The starting design is a nanobody that sits against a helical stretch of its target, a leucine-rich repeat domain-containing protein from Clostridium beijerinckii, using both its CDRs and its framework. All the complexes here are models, so every binding outcome is a prediction rather than a measurement.

Target: MECIKAGEFDILKSTSGIVKFNRKVPWGPGITGIPLVIPGKIGDIEIKSIGNSGFYECEYLTDVTIPDSVTSIGNNAFGRCVSLKSIIIPDSVKSIGHDAFYACDHAVFYVKSEKTKQYLITYGISPSRIILNTK

Starting nanobody, numbered sequentially: QVQLVESGGGLVQAGGSLRLSCAASGSIDSIIAMGWYRQAPGKQRELVAAINNYGRIYYADSVKGRFTLSRDNAKNTVYLQMNSLKPEDTAVYYCNVLIDDIYWGQGTQVTVSS

Predicted structure:
């Protein structure tokens, strides 16, 4: 068992999933948020999931890249990421939990295939917030 | 293998109705969504309506209130009831299913004359 602390991330070994992001960032009026490229591998663990609430209330994140090792995004995973402007969803994602993007009202979703676009639309993301980049 | 059989297209006067059907067969154990796209001459293919494995239905704004998507789970078949058809609805309509990838039907022509 099973939760490993690896730098800014708490990782649950049983799911190979990020279950908490621990970066402490000053945040408030006038503070510019930060981008994050989530690593596909941390130590010896290939990251296969974003766990429930893994990035919940990370209000300072402006851009998120989800690595193509990730197959599932948990409940509330990016809930209340209120500054999120862009998120890249890889074709490997096959499930997205409830409210994964709750209160991410400004986020634009970048995808690389029509499959992922249709999946996000049926998940509940407005087509106007999805950009398909096949290049 | 995945096979999709579409039917129900044709020629209809503006204001009329058509019902499209699409039956999926083969390696379809894990369907996560089924839907209809359309492509008019000189335009890009666009999503018209889709239903996922939880029953949530999406409709494009251009067809909302006029088109109704339904699914017969026992037959792995989706139906698109197309009412109040307009000339702008003229297109080849393609059924699809999402499993591990997206799989497409051959398309059925819908032509709406003014």
């Amino acid at each position: 068992m099973e939760c490993i602390k690896a730098g800014e991330f708490d990782i649950l070994k049983s799911t190979s999933g990020i279950v908490k992001f621990n970066r402490k960032v000053p945040w408030g009026p006038g503070i510019t948020g930060i981008p994050l490229v989530i690593p596909g591998k941390i130590g010896d663990i290939e990251i296969k999931s974003i766990g429930n609430s893994g990035f919940y209330e990370c209000e300072y994140l402006t851009d998120v890249t989800i690595p193509d090792s990730v197959t599932s995004i948990g409940n509330n995973a990016f809930g209340r990421c209120v500054s999120l402007k862009s998120i890249i969803i890889p074709d490997s994602v096959k499930s997205i939990g409830h409210d994964a993007f709750y209160a991410c009202d400004h986020a634009v979703f970048y995808v690389k295939s029509e499959k992922t676009k249709q999946y996000l639309i049926t998940y509940g993301i407005s087509p106007s917030r999805i950009i398909l980049n096949t290049k | 293998q995945v096979q999709l059989v579409e039917s129900g297209g044709g020629l209809v006067q503006a204001g009329g109705s058509l019902r499209l059907s699409c039956a999926a067969s083969g390696s379809i154990d894990s369907i996560i969504a089924m839907g209809w796209y359309r492509q008019a001459p000189g335009k890009q293919r666009e999503l018209v309506a889709a239903i996922n494995n939880y029953g949530r239905i999406y409709y494009a704004d251009s067809v909302k209130g006029r088109f109704t998507l339904s699914r017969d789970n026992a037959k792995n078949t989706v139906y698109l009831q197309m009412n109040s058809l307009k000339p702008e609805d003229t297109a080849v309509y393609y059924c699809n299913v999402l499993i591990d990838d997206i799989y497409w039907g051959q398309g059925t022509q819908v032509t709406v004359s003014s």

The nanobody's Tyr37 hydrogen bonds to target Glu114, and its Leu47 lies against target Gln118 and Ile121. CDR3 covers target Lys115, Gln118 and Tyr119, CDR1 also touches Tyr119, and CDR2 runs along target Ile121 to Gly124 and reaches Pro127. Mutations are always in the nanobody, and each mutant is compared with its parent, the best design so far.

Here's my read on R56F, Y58T, N96R and D101L: probably a large loss in affinity. In the parent, Arg56 rests on target Tyr123 and Gly124, Tyr58 on target Ile121 and Pro127, and Asn96 hydrogen bonds to target Gln118. The mutant can't be placed reliably, so its new contacts are unknown and no single mutation can be blamed.

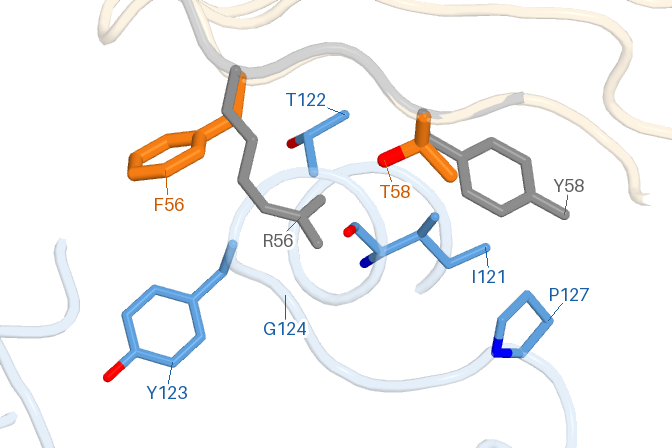
Y58T and R56F on the parent's pose near target Ile121, Tyr123 and Pro127, with old side chains gray, new ones orange and target residues blue. In every panel, a dashed line is a polar contact in that particular model; the text follows the consensus of the predictions, so the two can differ.

For I99M, the predicted consequence is no real difference. Neither side chain keeps steady contact with the target, though the nanobody's Leu47 slips off target Gln118. The parent stays.

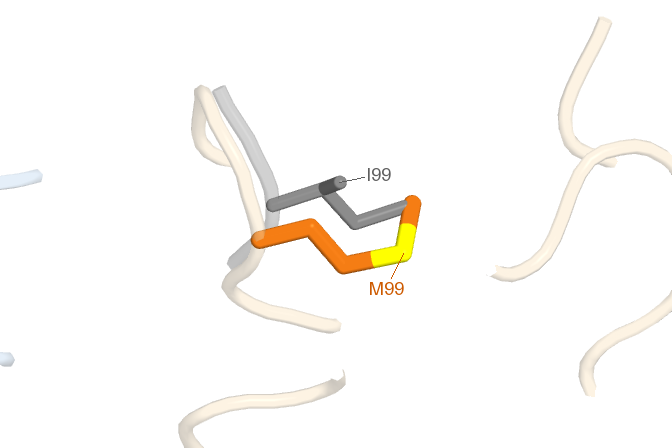
I99M, with no target residue close enough to draw.

Binding after A50T, N52L, N96Q and I102L is predicted to be much weaker, with no dependable pose. Leucine can't reproduce a side-chain hydrogen bond from Asn52 to the backbone of target Thr122, and glutamine lengthens the partner of target Gln118. Either could matter, as could reshaping Ile102 against target Lys115.

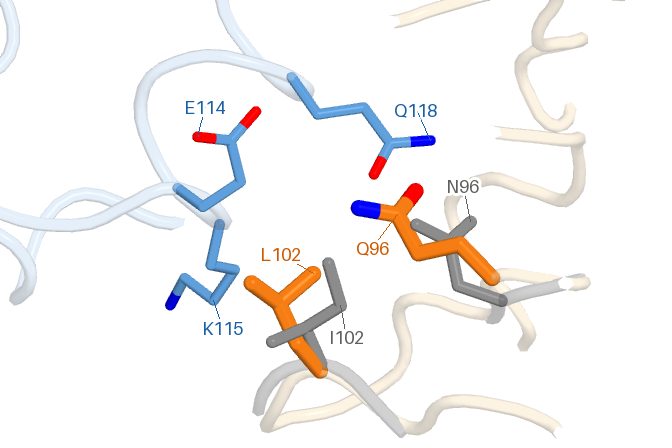
I102L and N96Q on the parent's pose near target Glu114, Lys115 and Gln118.

My read on A50W, Y58F, D100E and D101L is a steep predicted loss. Ala50 just grazes target Gln118 and Thr122, and there may be no room for tryptophan. With the pose unresolved, I can't separate that from losing Tyr58's hydroxyl or changing the aspartates near target Lys115.

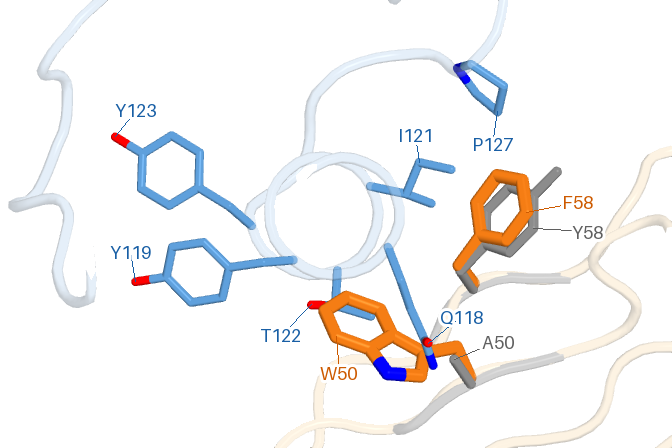
A50W and Y58F on the parent's pose near target Gln118, Ile121, Thr122 and Pro127.

With G35Q, A50Y, D100E and I102V, modeled complex formation suffers badly. Gly35 and Ala50 are tiny residues at the edge of target Gln118, so crowding is plausible, while valine shortens the side chain facing target Lys115. No trustworthy pose emerges to check this.

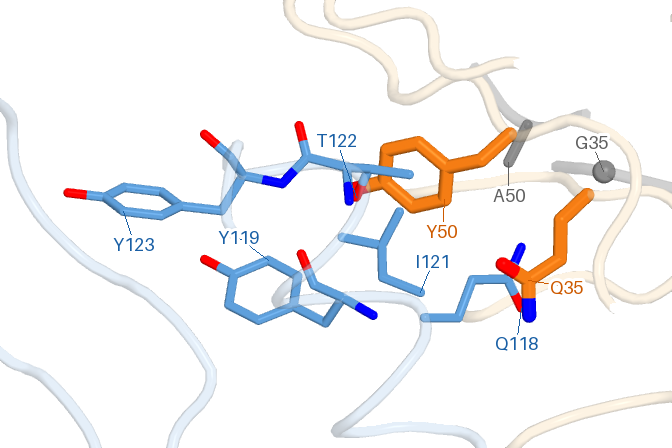
A50Y and G35Q on the parent's pose near target Gln118 and Thr122.

Binding after M34E, N96S, L98E and D100E is expected to be far weaker, and the placement is uncertain. Leu98 spans target Lys115, Gln118 and Tyr119, where glutamate would replace a greasy contact with charge. Serine may also fall short of target Gln118, and position 34 usually points into a nanobody's core.

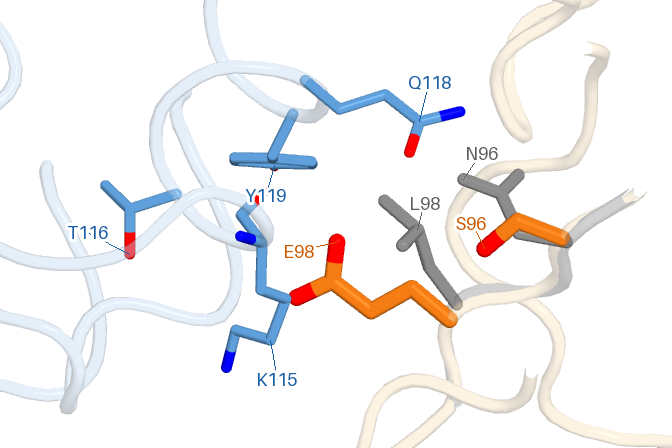
L98E and N96S on the parent's pose near target Lys115, Gln118 and Tyr119.

I read A33G, N52K, R56Y and D101P as another large drop in predicted affinity. The parent's Asn52 and Arg56 cover target Thr122 to Gly124, and both change shape, while glycine and proline alter backbone flexibility. The model settles on no arrangement, leaving the cause open.

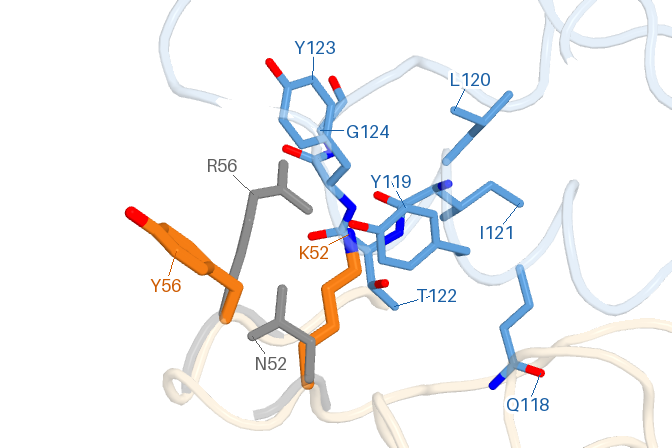
N52K and R56Y on the parent's pose near target Thr122, Tyr123 and Gly124.

S30G makes essentially no difference to modeled binding. Position 30 has no lasting target contact either way. The nanobody's Arg56 picks up a hydrogen bond to the backbone of target Thr122, but the parent stays.

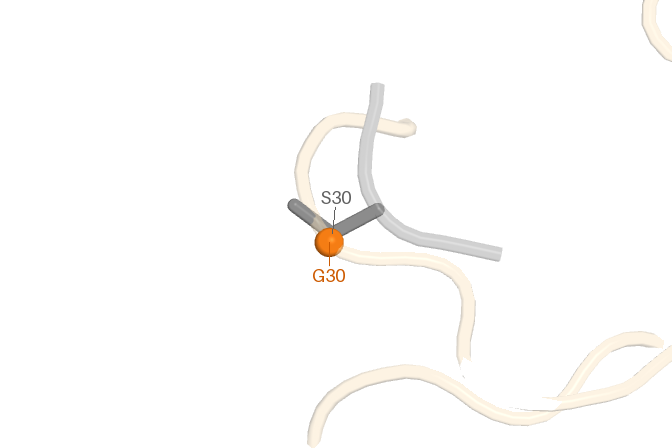
S30G, with no target residue within drawing range.

Binding after G35A, N96D, L98Q and I102V is predicted to fall sharply. The parent's partner for target Gln118, Asn96, becomes charged, and both Leu98 and Ile102 change against target Lys115. Lost nonpolar contact is a reasonable guess, but there's no credible pose to inspect.

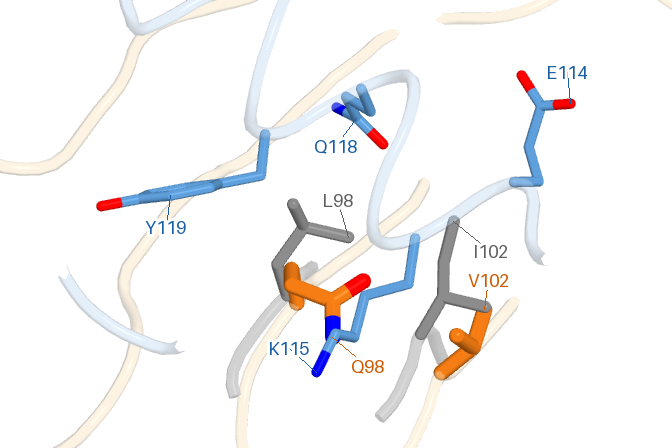
L98Q and I102V on the parent's pose near target Lys115, Gln118 and Tyr119.

Here's my read on I28T, D29S, S30G and I99M: probably a gain in affinity. Positions 28 to 30 still make no steady target contact, and Met99 only brushes target Lys115. The nanobody's Ala50 settles against target Thr122, while Asn52 loses its hydrogen bond there. The contacts don't really explain the gain. S30G and I99M were each neutral alone, which suggests the other mutations or the combination. All four carry forward as the new parent.

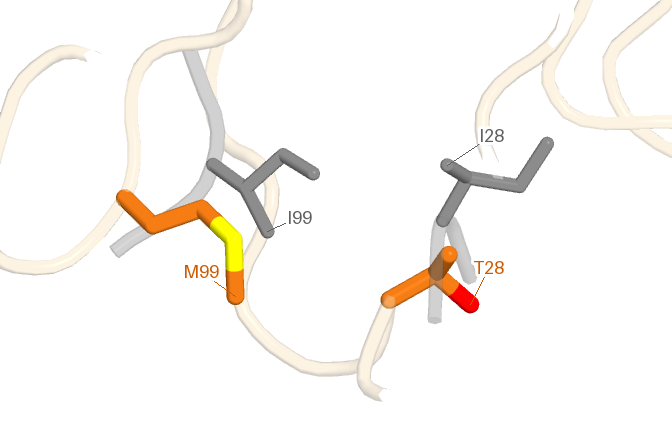
I99M and I28T, with no target residue near enough to show.

For I102D, the predicted consequence is a large loss, and the pose becomes unreliable. Ile102 lay against target Lys115, so an acid might look attractive. But lysine also has a long hydrocarbon stem, and I infer that isoleucine's fit against it matters more than an opposite charge. Nearby target Glu114 might also repel aspartate.

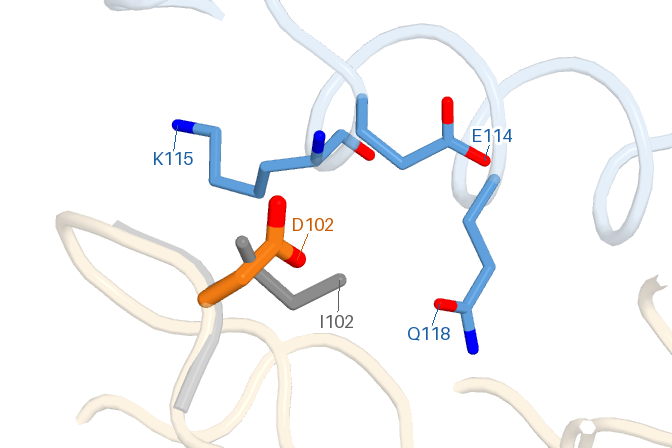
I102D on the parent's pose near target Glu114, Lys115 and Gln118.

Binding after A50S, R56L, D101Y and I102Q is computed to be much weaker, with no clear placement. In this parent, Arg56 hydrogen bonds to the backbone of target Thr122 and Tyr123, which leucine's side chain can't do. Ala50 and Ile102 also turn polar against target Thr122 and Lys115, so there are several suspects.

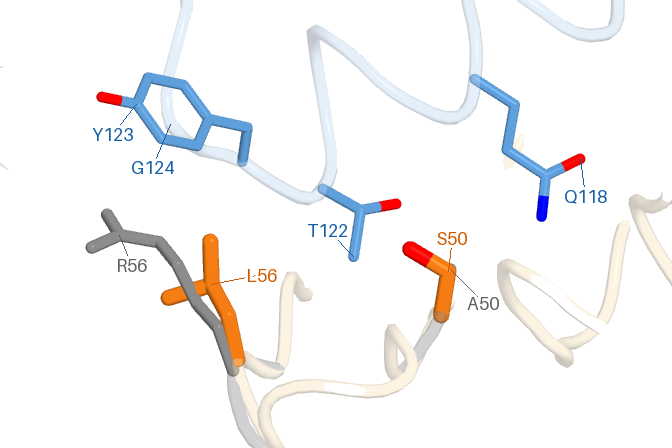
R56L and A50S on the parent's pose near target Thr122 and Tyr123.

My read on G35L, A50T, L98Y and D100Y is a heavy predicted loss. Every side chain grows, including Ala50 against target Thr122 and Leu98 against target Lys115, Gln118 and Tyr119. Overfilling seems plausible, though the mutant's contacts can't be determined.

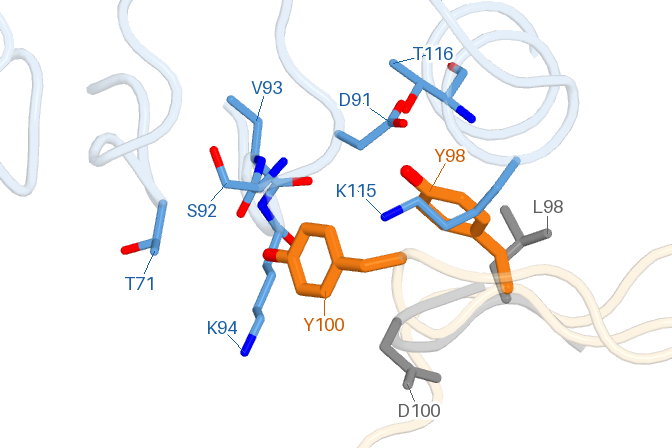
L98Y and D100Y on the parent's pose near target Lys94 and Lys115.

With T28I, R56K, M99T and I102S, modeled complex formation is far poorer and the pose is unclear. Lysine keeps Arg56's charge but lacks the guanidinium group suited to the target's backbone at Thr122 and Tyr123. Serine also strips away Ile102's bulk beside target Lys115, so this is no clean test of lysine.

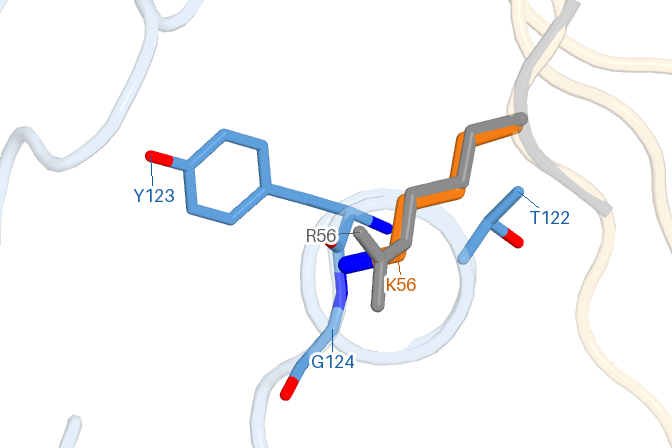
R56K on the parent's pose near target Thr122, Tyr123 and Gly124.

Binding after A33P, R56H, Y58R and D100G is expected to be much weaker. Histidine shortens Arg56's reach toward target Tyr123, and arginine puts a charge where Tyr58 meets hydrophobic target Ile121. Backbone changes could contribute too, and no convincing pose tells these apart.

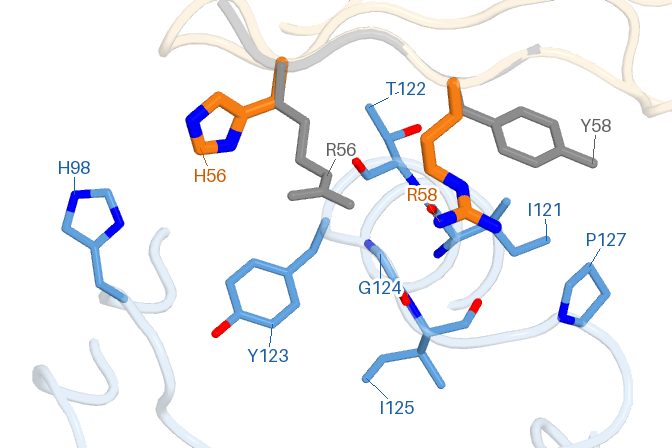
Y58R and R56H on the parent's pose near target Ile121, Tyr123 and Pro127.

Here's my read on I32Y: probably a gain in affinity. Ile32 touched target Tyr119, and Tyr32 keeps that contact while reaching target Lys94. The larger ring seems to bridge the helix and the neighboring loop. The nanobody's Tyr54 also gains a hydrogen bond to target Ser95, and its Asp100 gains a backbone hydrogen bond with target Lys115. This becomes the parent.

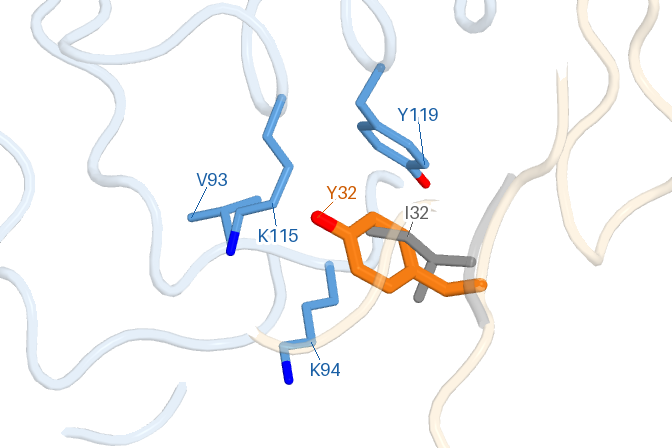
I32Y near target Val93, Lys94, Lys115 and Tyr119.

For D100Y, the predicted consequence is a loss. Tyr100 gives up the backbone hydrogen bond with target Lys115 and leans on target Lys94, which Tyr32 no longer touches, so the rings may compete. The nanobody's Tyr37 loses a hydrogen bond to target Gln118, and Leu47 loses contact there. New CDR2 contacts with target Thr122, Gly124 and Pro127 apparently don't compensate, and Asp100 stays.

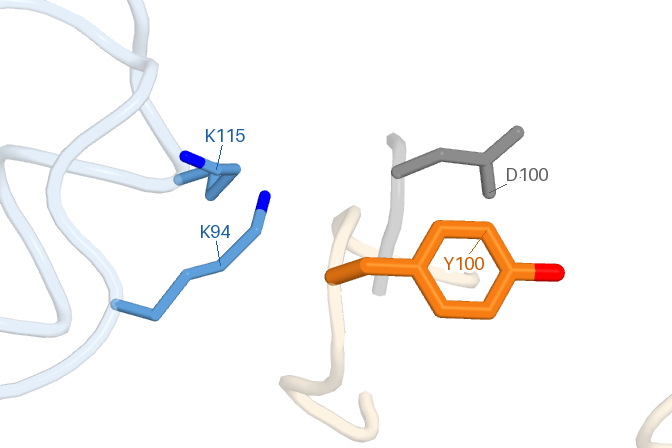
D100Y near target Lys94 and Lys115.

The best design overall carries I28T, D29S, S30G, I32Y and I99M. It has a confidently modeled interface and is predicted to bind far better than the start.

Final nanobody: QVQLVESGGGLVQAGGSLRLSCAASGSTSGIYAMGWYRQAPGKQRELVAAINNYGRIYYADSVKGRFTLSRDNAKNTVYLQMNSLKPEDTAVYYCNVLMDDIYWGQGTQVTVSS

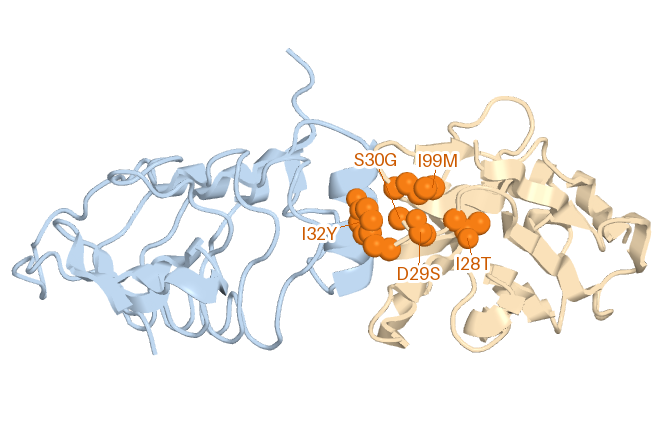
The final complex, with the target pale blue, the nanobody pale orange and side chains that differ from the start as orange spheres.

The predictions favor close coverage of the target's helical face from Glu114 to Tyr123, extended to the loop at Lys94 and Ser95. On the nanobody, that means tyrosine at 32 to span target Tyr119 and Lys94, nonpolar Leu98 and Ile102 against target Lys115, and Asp100 beside them. Tyr37 and Asn96 supply hydrogen bonds to target Gln118, with Tyr37 also reaching Glu114. Leu47 and Tyr58 cover target Ile121, small Ala50 and Asn52 meet target Thr122, Arg56 bonds to the backbone of target Tyr123, and Tyr54 bonds to target Ser95.

The clearest things to avoid are aspartate at nanobody position 102 and tyrosine at 100 alongside Tyr32. The models also disfavor mutants that enlarge positions 35 or 50 or replace Asn96, Leu98 or Arg56, but those changes always came in groups, so their individual costs remain uncertain.